Designing a minibinder against translation initiation factor SUI1

The starting design is a helical minibinder of 74 residues: MSPFERSLEMQYAQLRELARKYGIDAEALLRDYERRYRRLERRLMREGLADDEMLDALWDLFFRYHDEVDRRYQ

Its target is translation initiation factor SUI1 from Campylobacterota, or possibly one domain of it: MKENLFEMGAHFEEGWSSDNKKKPSQKTSTEIRPPEKHQLHVAKEKRRGKVVTIVKPFYLDKTDLQALLKTLKKKLGTGGTLKDDTLEFQGDIPELLRTYLEALGYRFKH

A model of the two together, with the target as the first chain:
Amino acid sequence: MKENLFEMGAHFEEGWSSDNKKKPSQKTSTEIRPPEKHQLHVAKEKRRGKVVTIVKPFYLDKTDLQALLKTLKKKLGTGGTLKDDTLEFQGDIPELLRTYLEALGYRFKH
Amino acid sequence: MSPFERSLEMQYAQLRELARKYGIDAEALLRDYERRYRRLERRLMREGLADDEMLDALWDLFFRYHDEVDRRYQ
């Protein structure tokens, strides 16, 4: 009967605005590499019965990674999100994603 | 094939699997979803969204629809 703690209390905080803007700018992932110097790996995650395809790590600046995401979404026909050095795509598309990234010169870890 | 056609075909495959899971008429499910997909697609085109932004929204519609079906038939 203790289904107590799940009661859905406060799931409204969706996160908080990043408040560390005032700190000295420190970048943890500032290394940039050409595509051929990448060692990407791809994984799948199941979220609520739906598959998400994840590829990382990218060594690109944010602008270039955003542009890559935009291009890949259009080529793949999927939605997608960038998080730090990682691209996440909706759907079960690891083979297609690998094929396209290899065509762009990216290398994958074995 | 356009990215939107590819998107819809991938979503159809998943909806057929969902229909099989719950014993639902797959063609009826797909028709209902496609109407929603096309309606949103037309609205987003009128609003001038770029293709990648439209794909994000259309996939968000898919996941919400999938969740709705799960809630209804589980």

The binder rests its first and third helices on a surface rich in lysine and glycine. From helix 1, Pro3 meets the target's Lys74, Arg6 meets Leu76, and Met10 lies on the loop at Gly77 and Thr78. From helix 3, Leu55 and Trp59 cover the same loop, with Trp59 hydrogen-bonding to the Gly77 backbone. On one side, binder Asp51, Asp52 and Asp56 face a target helix carrying Lys70, Lys73 and Lys74. On the other, binder Phe63, His66 and Asp67 gather around target Lys50.

All the structures and binding effects described here come from computation, not from measurement.

1. In which direction does Asp56Arg push predicted binding? Sharply downward. In helix 3, Asp56 forms a salt bridge with the target's Lys73 and a hydrogen bond to its Gly80 backbone. With arginine, the binder has no reliable placement. The replacement probably sets like charges against each other and gives up the backbone bond too.

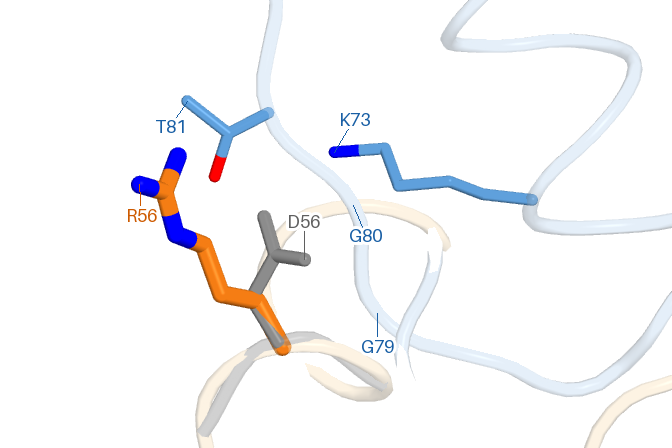
Asp56Arg laid onto the earlier pose, with the old side chain gray, the new one orange, and target Lys73, Gly79, Gly80 and Thr81 blue. Dashes in these pictures mark polar contacts in a single prediction; the text follows the consensus of the predictions, so the two can differ.

2. Is the effect of Asp52Ala on predicted affinity positive, negative, or null? Strongly negative. Asp52, a turn earlier in helix 3, lies against target Lys70 and Lys73 and pairs its charge with Lys73. How the alanine design sits is uncertain, but a methyl group has no charge and probably too little reach to replace those contacts.

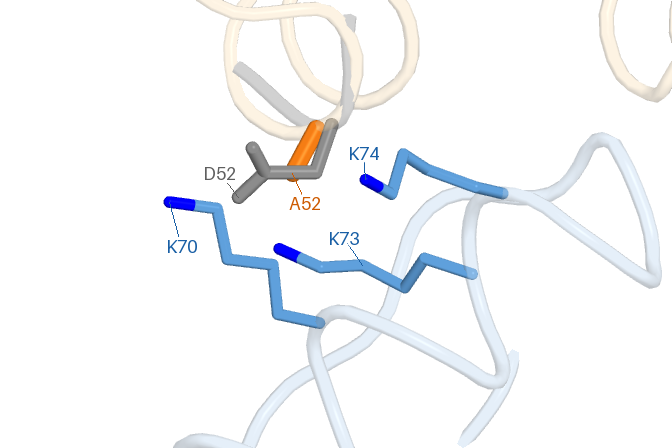
Asp52Ala laid onto the earlier pose, beside target Lys70, Lys73 and Lys74.

3. Would the Asp52Phe design be a stronger or a weaker candidate for binding the target? Weaker, by prediction. Phenylalanine also forfeits the salt bridge to target Lys73, and no dependable pose emerges. The setback is smaller than with alanine, perhaps because a ring can lie along the hydrocarbon stems of the lysines.

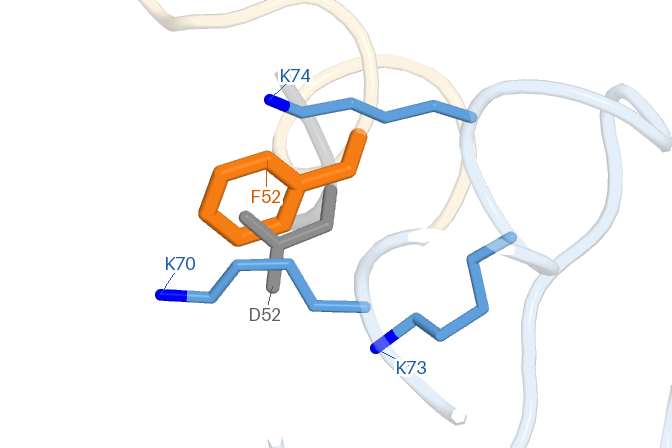
Asp52Phe beside target Lys70, Lys73 and Lys74.

4. In which direction do Arg6Gly and Leu55Met together push modelled binding? Far downward. Binder Arg6 touches target Leu76, and binder Leu55 touches target Gly77; the new contacts cannot be assigned with confidence. Glycine may loosen helix 1, and flexible methionine may cover the loop less steadily, but their effects cannot be separated.

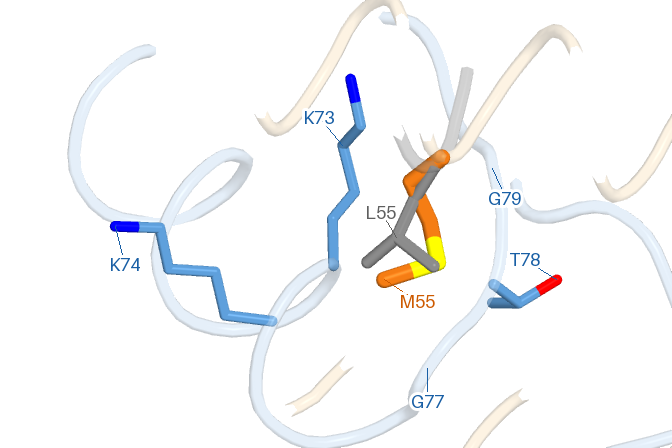
Leu55Met with target Lys73, Lys74 and Gly77 to Gly79.

5. Is the computed effect of Pro3Gln with Asp56Tyr on affinity positive, negative, or null? Negative, by a wide margin. The pair removes the proline resting on target Lys74 and the carboxylate holding target Lys73 and Gly80, leaving the binder's position in doubt. Losing Asp56 is a plausible cause, given design 1, though the glutamine may contribute.

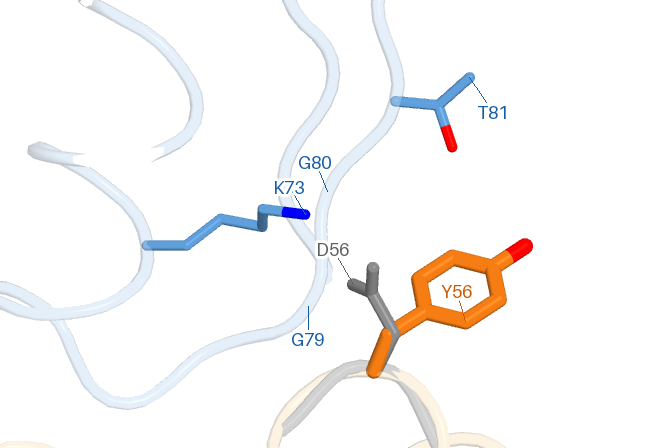
Asp56Tyr laid onto the earlier pose, near target Lys73, Gly79, Gly80 and Thr81.

6. Would Leu55Tyr make a stronger or a weaker candidate? Much stronger, the prediction suggests. Leucine reaches only Gly77 on the target, whereas tyrosine spans Lys74, Gly77 and Thr78. A flat ring plausibly suits the backbone that glycine leaves exposed. Helix 1 also changes its hold: Ser7 now touches target Gly77 and hydrogen-bonds to its backbone, and Met10 reaches target Ile93. Binder Pro3 loses its packing against target Lys74, and binder Asp52 its salt bridge to target Lys73. This design replaces the starting one as the running best.

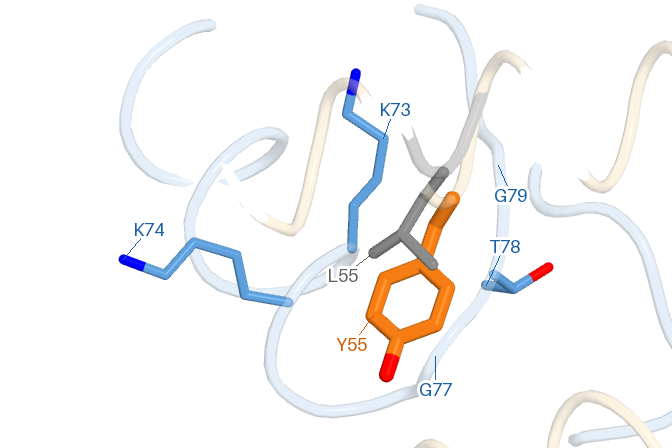
Leu55Tyr with target Lys73, Lys74 and Gly77 to Gly79.

7. In which direction does Tyr55Ile push predicted binding? Steeply downward. The ring spanning target Lys74, Gly77 and Thr78 is gone, and the binder cannot be placed reliably. Isoleucine is shorter and branches close to the backbone, so it may fit the loop poorly despite being hydrophobic. Tyr55 stays.

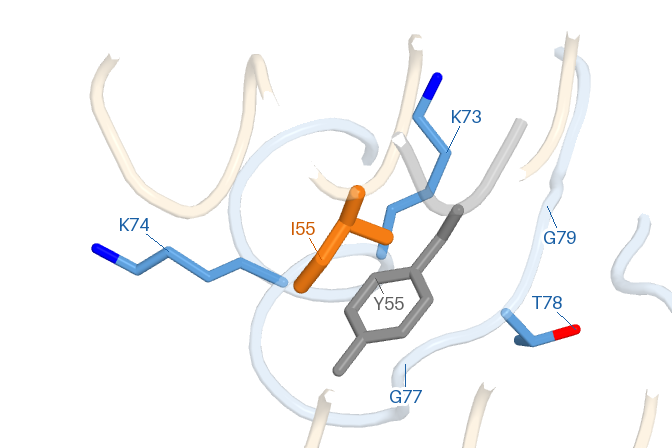
Tyr55Ile with target Lys73, Lys74 and Gly77 to Gly79.

8. Is the effect of Asp52Trp with Phe63Asn on expected affinity positive, negative, or null? Positive. In the running best, Asp52 touches target Lys70, Lys73 and Lys74, with a salt bridge to Lys70. Tryptophan gives up the charge and lies against Lys70 and Lys73, where its broad ring may suit both their stems and their charged tips. Farther along helix 3, Asn63 keeps the contact phenylalanine has with target Lys50 and adds a hydrogen bond to target Gln90. Neither replacement is tested alone, and both pass into the new running best.

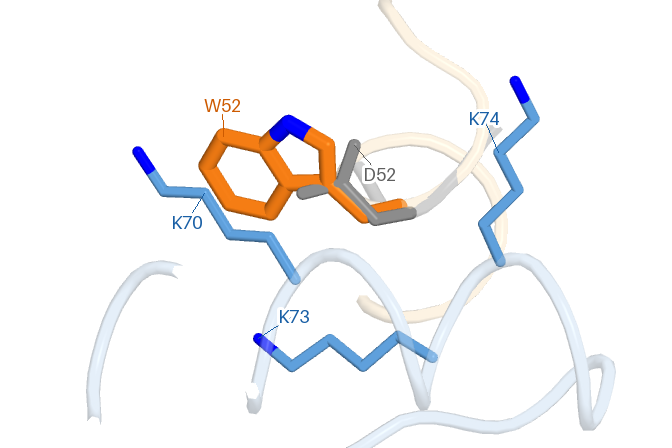
Asp52Trp beside target Lys70, Lys73 and Lys74.

9. Would a design with Ser7Ala and Tyr55Leu be a stronger or a weaker candidate? Neither; its predicted binding is about equivalent. Alanine still touches target Gly77 but loses the hydrogen bond, leucine covers only Gly77, and binder Pro3 regains target Lys74. After design 6, a drop would be natural, and these contacts do not explain its absence. The advantage of tyrosine over leucine may depend on the surrounding residues. The running best keeps Ser7 and Tyr55.

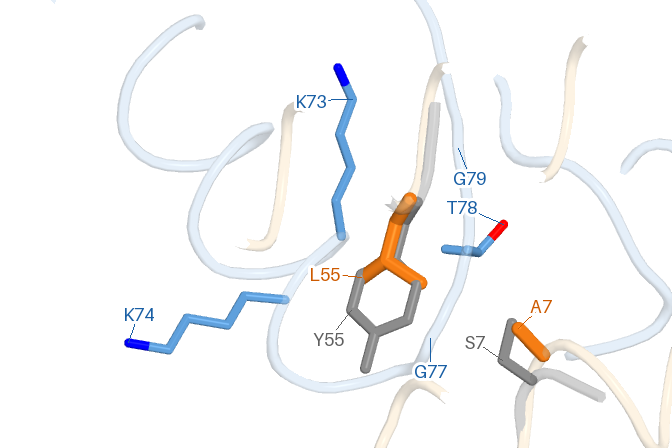
Tyr55Leu and Ser7Ala with target Lys73, Lys74 and Gly77 to Gly79.

10. In which direction do Pro3Met and Asn63Gly push computed binding? A long way downward. Pro3 only grazes target Lys74, Lys75 and Gly77, while Asn63 engages target Lys50 and Gln90. No trustworthy pose results. Glycine removes the bonding side chain and may destabilize helix 3, although methionine could share the blame.

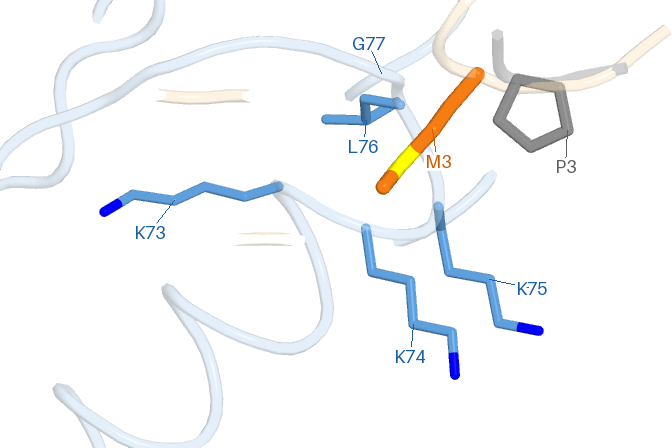
Pro3Met laid onto the earlier pose, near target Lys73 to Gly77.

11. Is the effect of Ser7Lys with Asn63Phe on modelled affinity positive, negative, or null? Heavily negative. The side chains that hydrogen-bond to target Gly77 and Gln90 are both replaced, and the new arrangement is unresolved. Phenylalanine is accommodated at position 63 in earlier designs, so a long, positive lysine crowding the loop is a reasonable suspect, but this pair does not isolate it.

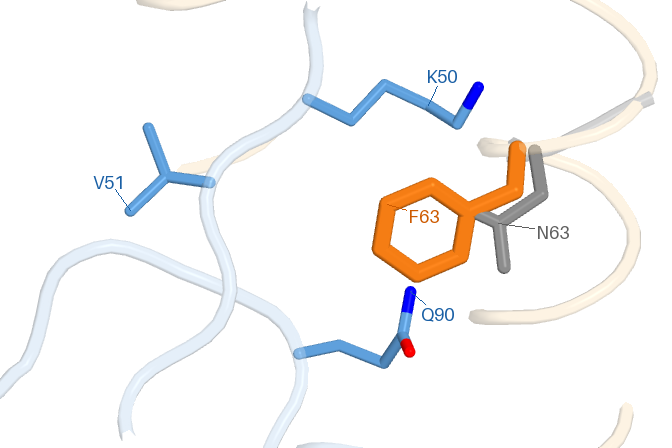
Asn63Phe laid onto the earlier pose, near target Lys50, Val51 and Gln90.

12. Would Phe62Asn give a stronger or a weaker candidate? A far weaker one, as modelled. In the running best, Phe62 of helix 3 lies against target Lys50. Asparagine hydrogen-bonds to that lysine instead, and binder Asn63 likewise trades packing for a bond. Binder Gln14 gains contact with Lys50 but loses its bond to the target's Val51 backbone, and binder His66 leaves target Gly49. The new polar contacts apparently cannot make up for a ring along the lysine's stem.

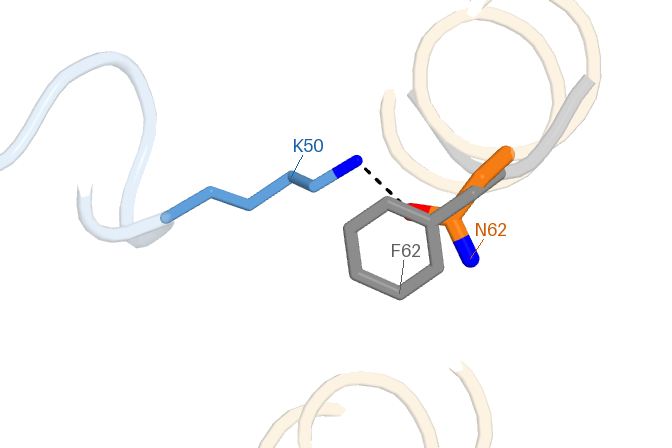
Phe62Asn beside target Lys50.

13. In which direction does Phe62Ile push expected binding? Downward, and by a lot. Isoleucine keeps no consistent contact with the target, and the binder shifts. Its Arg6, Gln14 and Asp51 lose their respective holds on target Leu96, the Val51 backbone and Lys74. Hydrophobicity alone seems insufficient at position 62 without the ring's reach to target Lys50.

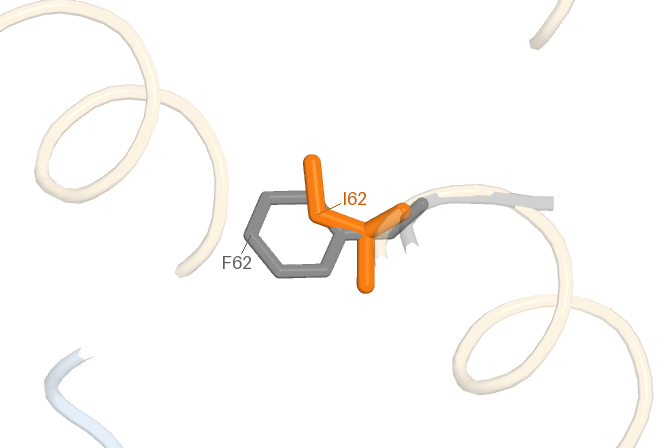
Phe62Ile with the old binder laid onto the new pose and no target residue near enough to draw.

14. Is the predicted effect of Tyr55Thr on affinity positive, negative, or null? Strongly negative. Threonine retains target Gly77 and Thr78 but misses Lys74. Binder Met10 gains target Gly91, yet the binder also loses Arg6's bond to the target's Lys75 backbone, Ser7's packing against Gly77 and Asp51's contact with Lys74. As with isoleucine, a short, branched side chain may seat this region poorly.

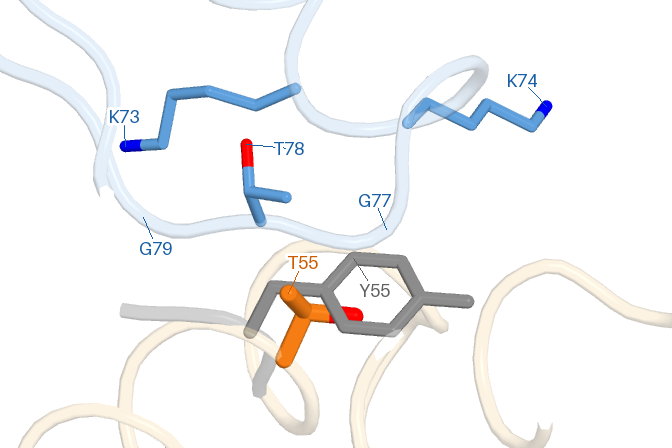
Tyr55Thr with target Lys73, Lys74 and Gly77 to Gly79.

15. Would Pro3Asn with Asp67Ser make a stronger or a weaker candidate? Much weaker, according to the computation. Asn3 turns a glancing contact into a hydrogen bond to the target's Lys74 backbone, and binder Arg6 gains one to the backbone of target Leu76. In helix 3, however, Asp67's salt bridges to target Arg48 and Lys50 give way to a serine hydrogen bond to Lys50. The lost charge pairing probably outweighs the gains, though neither replacement is tried separately.

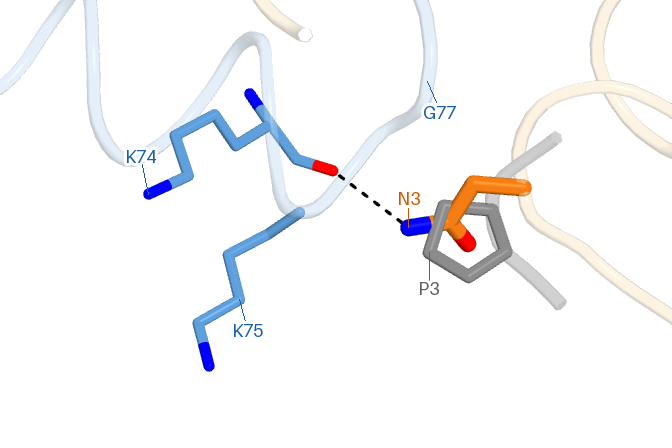
Pro3Asn near target Lys74, Lys75 and Gly77.

16. In which direction do Phe62Val and Asp70Lys push predicted binding? Downward. Valine loses the ring's contact with target Lys50. Late in helix 3, Asp70 scarcely reaches target Arg48, whereas the new lysine hydrogen-bonds to its backbone. The backbone of binder Asn63 gains a bond to target Lys50, while binder Gln14 loses its bond to target Val51. The fall is smaller than with the other Phe62 replacements, so the lysine may compensate in part, but its own effect is unknown.

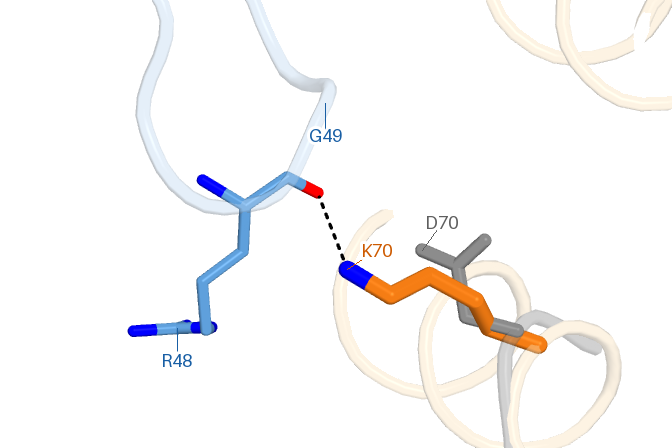
Asp70Lys near target Arg48 and Gly49.

17. Is the effect of Tyr55Arg on computed affinity positive, negative, or null? Very negative. Tyrosine covers target Lys74, Gly77 and Thr78, while the arginine design finds no convincing position. Arginine has the length, but it is flexible and would probably bring positive charge close to target Lys73 and Lys74.

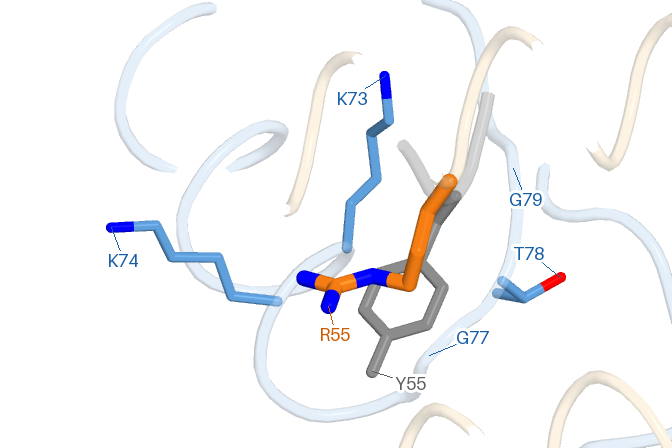
Tyr55Arg with target Lys73, Lys74 and Gly77 to Gly79.

The best overall is design 8, which carries Asp52Trp, Leu55Tyr and Phe63Asn. It is predicted to bind far better than the starting design, with a confidently modelled interface. Its sequence is: MSPFERSLEMQYAQLRELARKYGIDAEALLRDYERRYRRLERRLMREGLADWEMYDALWDLFNRYHDEVDRRYQ

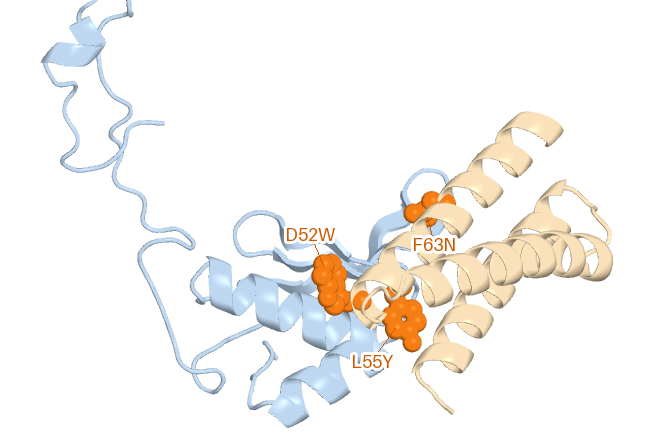
The final complex, with the target pale blue, the binder pale orange, and the side chains from Asp52Trp, Leu55Tyr and Phe63Asn as orange spheres.

The predictions favor a binder whose third helix combines aromatic packing with well-placed acids. Asp56 pairs with target Lys73 and bonds to the Gly80 backbone, while Asp67 pairs with target Arg48 and Lys50. Between them, Tyr55 and Trp59 cover the target's Gly77 and Thr78, and Phe62 lies against its Lys50. Tryptophan at binder position 52 and asparagine at 63 are favored as a pair. Helix 1 adds hydrogen bonds to the target's backbone through Arg6, Ser7 and Gln14. Trp59 and Gln14 are never replaced, so their importance is inferred from contacts.

The predictions disfavor arginine at binder positions 55 and 56, isoleucine or threonine at 55, and smaller side chains at 62, although leucine at 55 holds level alongside Ala7 once Trp52 and Asn63 are present. They also disfavor alanine or phenylalanine at 52 in the starting design, and the paired replacements that put glycine into a helix. On this surface, extra hydrogen bonds do not appear to repay the loss of Phe62's packing or Asp67's salt bridges.